Point mutations in a minibinder against a Sphingomonas DUF3060 protein

The target is a DUF3060 domain-containing protein from Sphingomonas.

Target sequence: MTVVQATLILSALALPASLSAQARYEGAGATQELDCDGGTATIQGAGNTIRVTGRCSALVIEGASNRVQADLAPRGSIRISGASNTVTYRTADGSKARINVAGAGNRVSVAK

Starting binder sequence: SNKKQLNAAKIAFRDLKSLLDKIKAAPPDKYSKDELKSKLNTAKDLLGEVYKLMKNGVDDPDFDEYISVLKIAIKDLKRKIDAKN

All structures and binding effects described here are computed rather than measured.

1. The first design carries K39Q, in helix 2 of the binder. The starting sequence, which serves as the baseline, cannot be placed reliably on the target, so the contacts of K39 are unknown. When K39Q is applied, contact with the target is predicted to strengthen greatly. Q39 forms a hydrogen bond to target S65, and a neutral amide probably suits this small hydroxyl better than a long, charged lysine does. This design becomes the baseline.

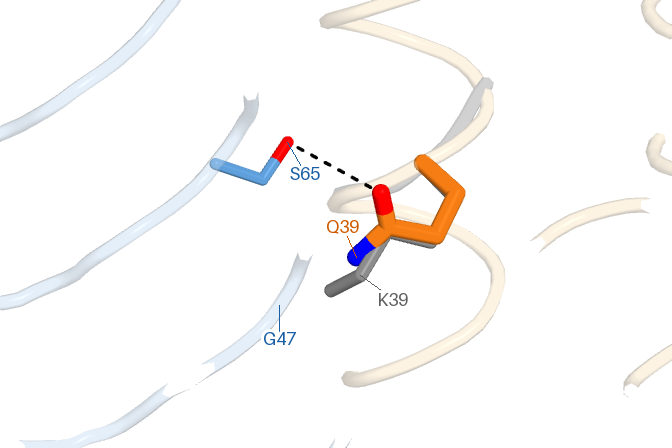
K39Q near target G47 and S65, with the old side chain in gray, the new one in orange and target residues in blue. In every panel, a dashed line is a polar contact in that particular model; some don't hold up in repeat predictions, and the text doesn't count them.

2. L46W replaces a helix 2 leucine that only grazes target A83. With L46W in place, the target is predicted to be engaged far less well than by the baseline. No dependable binding arrangement emerges, so the tryptophan has no contacts to inspect. Its broad ring is probably too large for the space beside A83, and L46 stays.

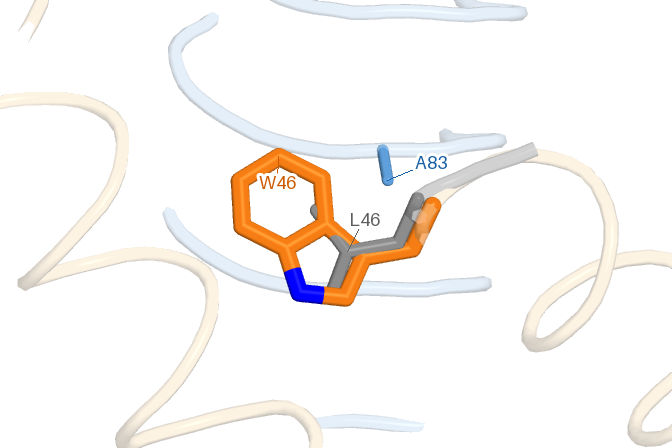
L46W beside target A83, with the variant overlaid on the baseline's pose.

3. Q5M alters helix 1, where Q5 rests against target A102 and hydrogen-bonds to the backbone of target G103. Incorporating Q5M is expected to reduce affinity. Methionine keeps the A102 contact but lacks an amide, and the hydrogen bond disappears. Binder D15 also loses its bond to target G45, and binder T42 leaves target A83, suggesting that Q5 helps to position the whole binder. Q5 is retained.

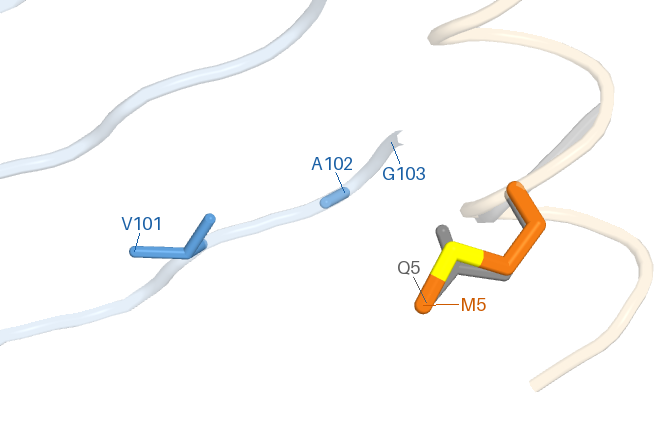
Q5M with target V101, A102 and G103.

4. D15A shortens a helix 1 aspartate that lies against target G45 and G63 and hydrogen-bonds to the G45 backbone. The D15A variant's predicted affinity for the target increases. A15 fits against target G45, A46 and G63, although the hydrogen bond is gone and binder T42 loses contact with target A83. Burying a carboxylate means stripping away its water, which may cost more here than the bond repays. D15A joins the baseline.

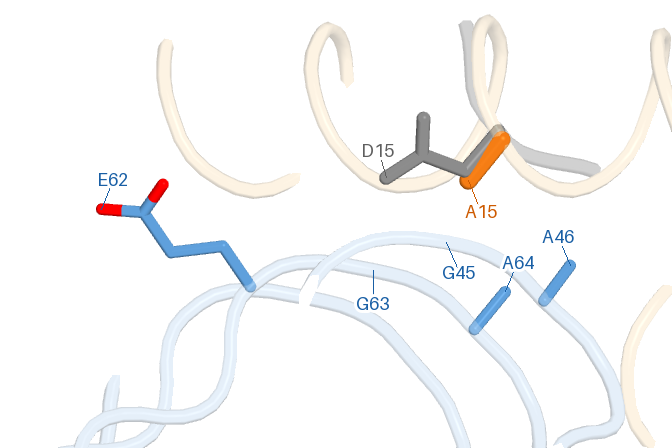
D15A among target G45, A46, E62, G63 and A64.

5. N7R changes a helix 1 asparagine that has no lasting contact with the target. When N7R is applied, modelled binding should persist about unchanged. R7 forms a salt bridge with target E62, and binder T42 returns to target A83. The ion pair may gain little because water competes for both charges and the arginine must give up flexibility. The baseline keeps N7.

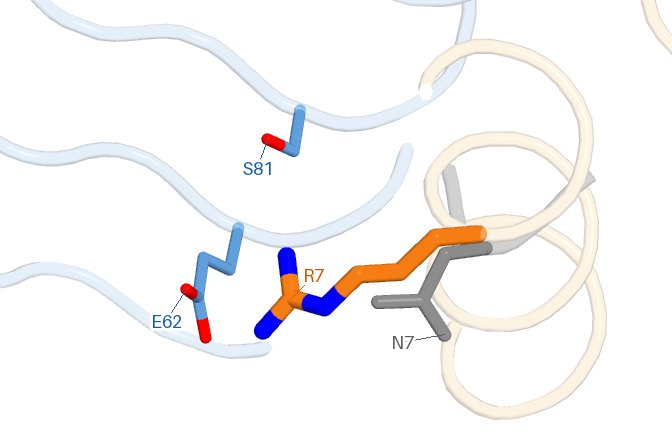
N7R with target E62 and S81.

6. L46F places an aromatic ring in helix 2, where L46 now sits against target A83. With L46F in place, computed binding is far weaker than for the baseline. F46 only brushes A83, while binder K4 and Q5 lose target A102 and binder A8 loses target S81. As with tryptophan, the ring probably fits poorly, and here it seems to lever the start of helix 1 away. The mutation is dropped.

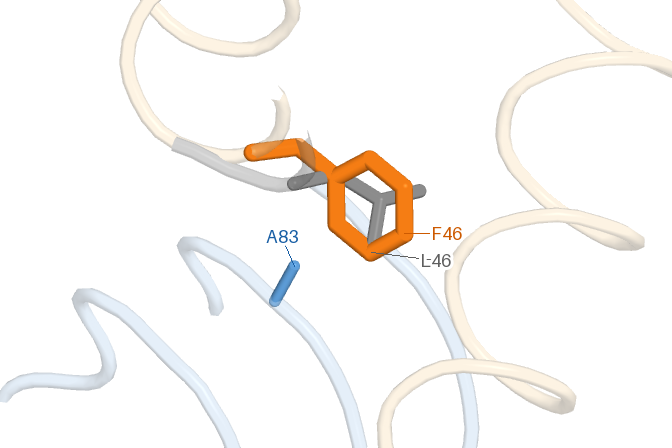
L46F beside target A83.

7. L19I swaps a helix 1 leucine, which contacts target A28 and A46, for its isomer. Incorporating L19I is predicted to lower affinity. I19 keeps A46 but no longer reaches A28, and binder T42 stops resting on target S65. Isoleucine is similarly hydrophobic but branches closer to the backbone, so shape is the likely cause. L19 remains.

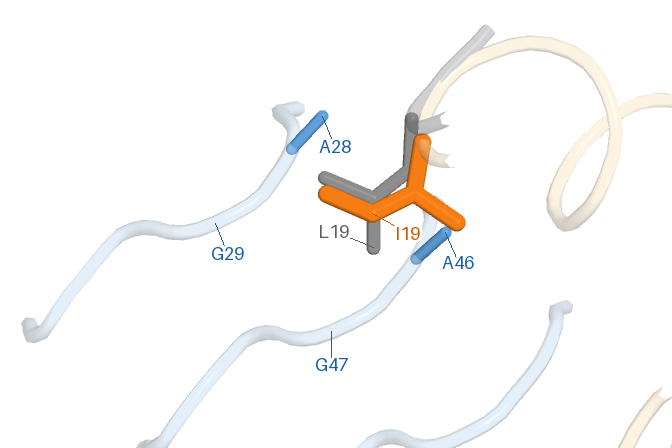
L19I with target A28, G29, A46 and G47.

8. E49Y replaces a helix 2 glutamate that leans on target A104. The E49Y variant's computed affinity for the target decreases. Y49 covers both G103 and A104 of the target, but binder Q5 loses target A102 and binder A8 loses target S81. The rigid ring may gain its local contact at the expense of the neighboring helix, and it is not adopted.

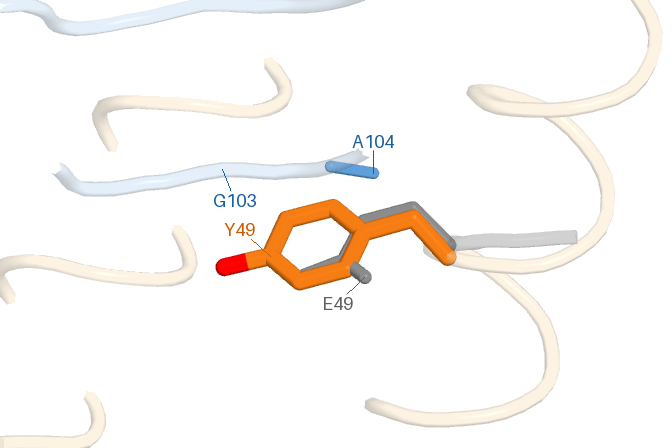
E49Y with target G103 and A104.

9. A8I+L19P changes two sites in helix 1, where A8 contacts target S81 and A102, and L19 contacts target A28 and A46. When A8I+L19P is applied, contact with the target is expected to weaken sharply. The binder can no longer be placed with confidence. Proline could disrupt the helix and isoleucine could crowd a site that fits alanine, but their effects cannot be separated. Neither is kept.

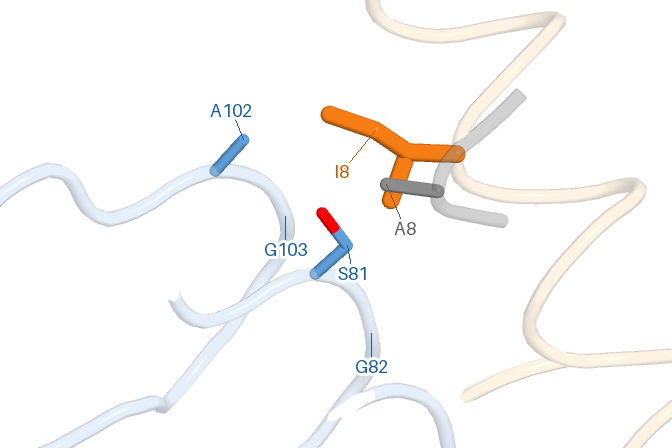
A8I with target S81, G82, A102 and G103.

10. L19G removes the helix 1 side chain that spans target A28 and A46. With L19G in place, predicted engagement of the target falls far below that of the baseline. G19 makes no persistent contact. Lost hydrophobic packing is the likely reason, perhaps compounded by glycine's tendency to loosen a helix. The baseline is unchanged.

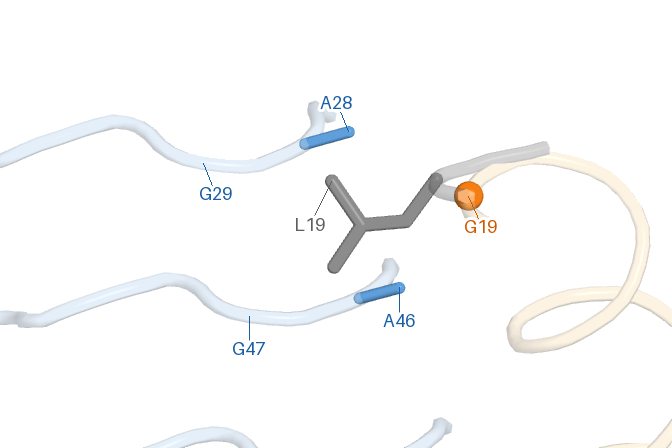
L19G with target A28, G29, A46 and G47.

11. R14N replaces a helix 1 arginine that has no regular partner on the target. Incorporating R14N is expected to leave affinity about the same. N14 finds no partner either, so length and charge appear to matter little at this position. The baseline retains R14.

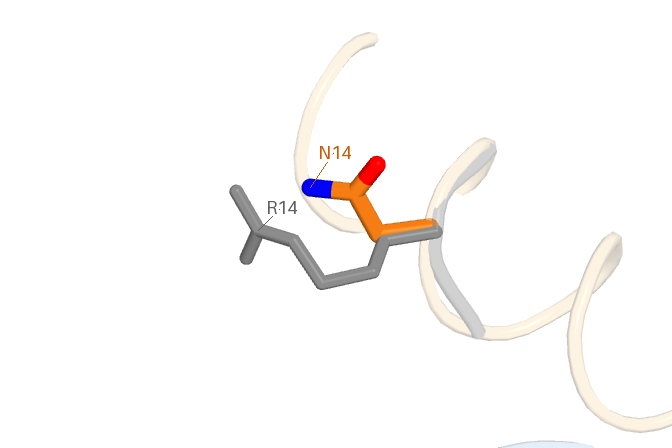
R14N, with no target residue near enough to be drawn.

12. S38R lengthens a helix 2 serine that lightly touches target S65 and R67. The S38R variant's modelled affinity for the target increases. R38 lies against target R67, even though this brings like charges together. Arginines can pack through their flat guanidinium groups and aliphatic stems, and that contact may outweigh the repulsion. S38R is carried forward.

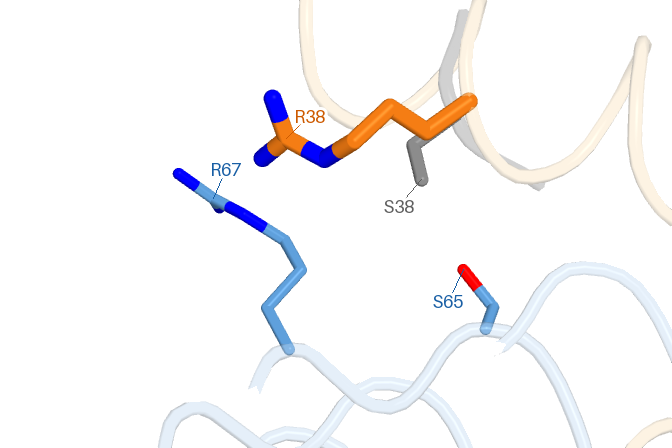
S38R with target S65 and R67.

13. N7R is now made on the baseline containing R38, where N7 in helix 1 still has no stable target contact. When N7R is applied, predicted binding should stay much as it is. This time R7 only skims target E62 and S81, which suggests that the salt bridge of design 5 is easily lost. The baseline again keeps N7.

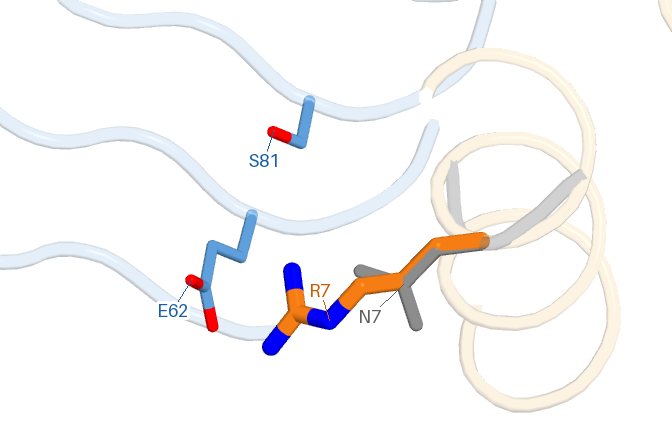
N7R beside target E62 and S81.

14. E49M puts a flexible, uncharged side chain in place of the helix 2 glutamate that meets target A104. With E49M in place, the target is predicted to be engaged about as well as by the baseline. M49 contacts target G103 and A104, and the packing of binder Q5 shifts from target A102 to G103. The negative charge thus seems dispensable, and methionine may adapt where tyrosine cannot. E49 stays.

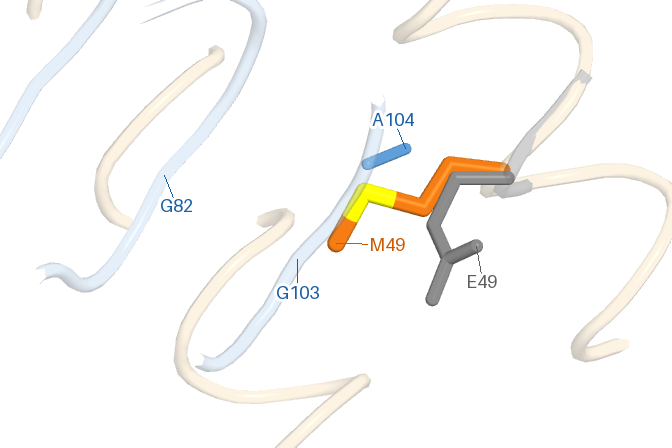
E49M with target G82, G103 and A104.

15. Q5E+L19T alters two helix 1 residues: Q5, which contacts target A102 and hydrogen-bonds to the G103 backbone, and L19, which contacts target A28 and A46. Incorporating Q5E+L19T is predicted to reduce affinity greatly. E5 preserves the glutamine's contacts, T19 just grazes A46, and binder Q39 loses its bond to target S65. The result agrees with the other replacements of L19, but the new charge at position 5 may also contribute. Both mutations are set aside.

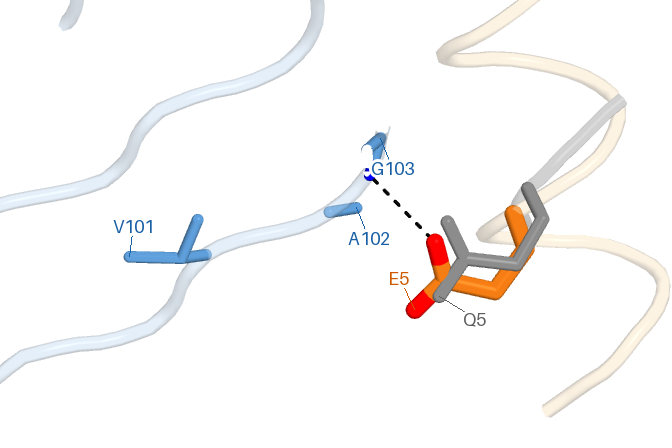
Q5E with target V101, A102 and G103.

16. Q39S shortens the helix 2 glutamine that hydrogen-bonds to target S65. The Q39S variant's expected affinity for the target decreases. S39 holds no contact with the target. Serine can form hydrogen bonds but is probably too short to make this one, so reach seems to matter as well as polarity. Q39 is retained.

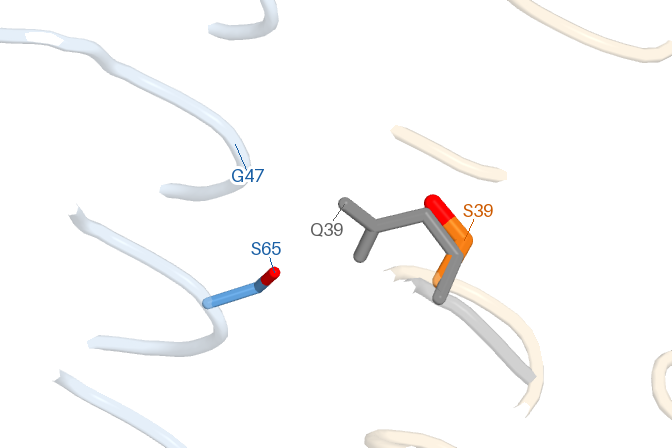
Q39S with target G47 and S65.

17. N7R+S18V changes helix 1 at N7, which has no sustained target contact, and at S18, which brushes target A28. When N7R+S18V is applied, modelled binding should strengthen. R7 has no steady partner and V18 still only brushes A28, but binder L16 now settles against target A64. The mutated residues' own contacts do not explain the gain. N7R alone is neutral in design 13, which points to S18V, acting either alone or together with R7. Both enter the baseline.

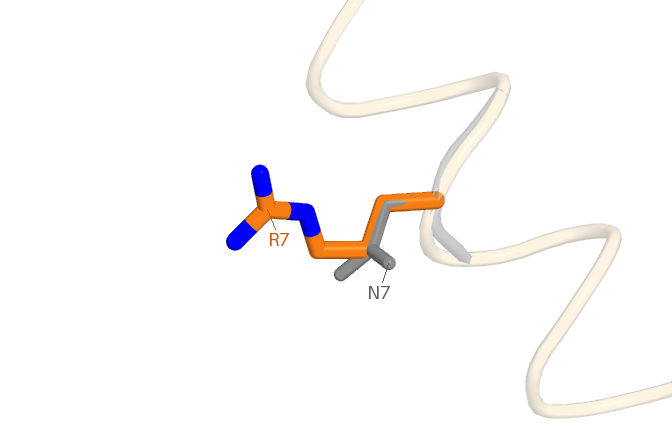
N7R, with no target residue close enough to appear.

18. E49R reverses the charge of the helix 2 residue that rests on target A104. With E49R in place, the target is predicted to be engaged less well than by the baseline. R49 keeps A104 and adds a hydrogen bond to the backbone of target G103, so the contacts do not account for the loss. The cost of confining a large charged group is one possibility. E49 is kept.

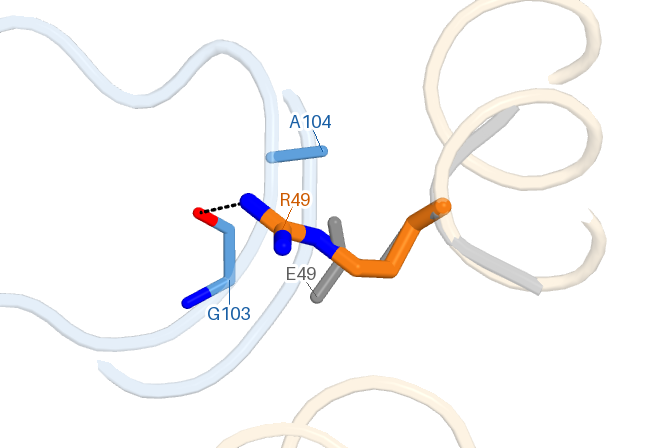
E49R with target G103 and A104.

The best design overall is design 17, which carries N7R+D15A+S18V+S38R+K39Q. It has a confidently modelled interface and is predicted to bind far better than the start.

Final binder sequence: SNKKQLRAAKIAFRALKVLLDKIKAAPPDKYSKDELKRQLNTAKDLLGEVYKLMKNGVDDPDFDEYISVLKIAIKDLKRKIDAKN

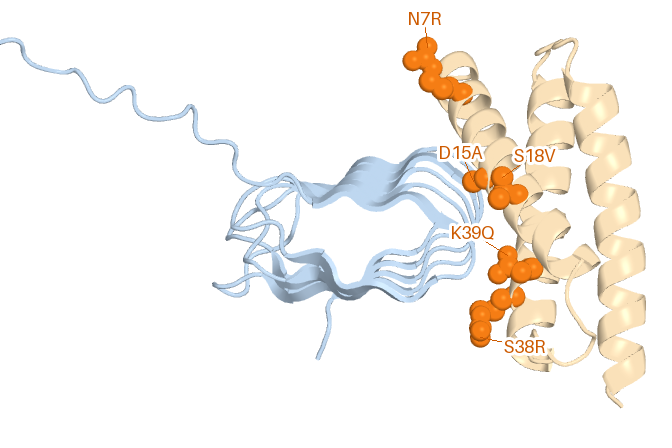
The final complex, with the target in pale blue, the binder in pale orange and side chains that differ from the start as orange spheres.

The predictions favor a binder that lays two helices closely against target strands and loops rich in glycine, alanine and serine. On helix 1, small side chains occupy the center: A8 meets target S81 and A102, A12 meets target G82 and A83, and A15, preferred over aspartate, meets target G45 and G63. Beside them, I11 and L16 contact target E62 and A64, respectively. At one end, K4 and Q5 rest on target A102, and glutamine is favored over methionine at position 5, probably for its bond to the target G103 backbone. At the other, leucine is favored at position 19 to span target A28 and A46, while K22 bonds to the A28 backbone. V18 is favored in combination with R7.

On helix 2, the predictions favor arginine at position 38 against target R67, glutamine at 39 to reach target S65, and leucine at 46 against target A83. Binder T42 and D45 add hydrogen bonds to target S65 and S84, respectively, and position 49 accepts glutamate or methionine beside target A104.

The changes to avoid, according to these predictions, are aromatic rings at binder position 46, tyrosine or arginine at 49, lysine or serine at 39, and smaller or beta-branched residues at 19. Close fit appears to count for more on this surface than an added salt bridge or hydrogen bond alone.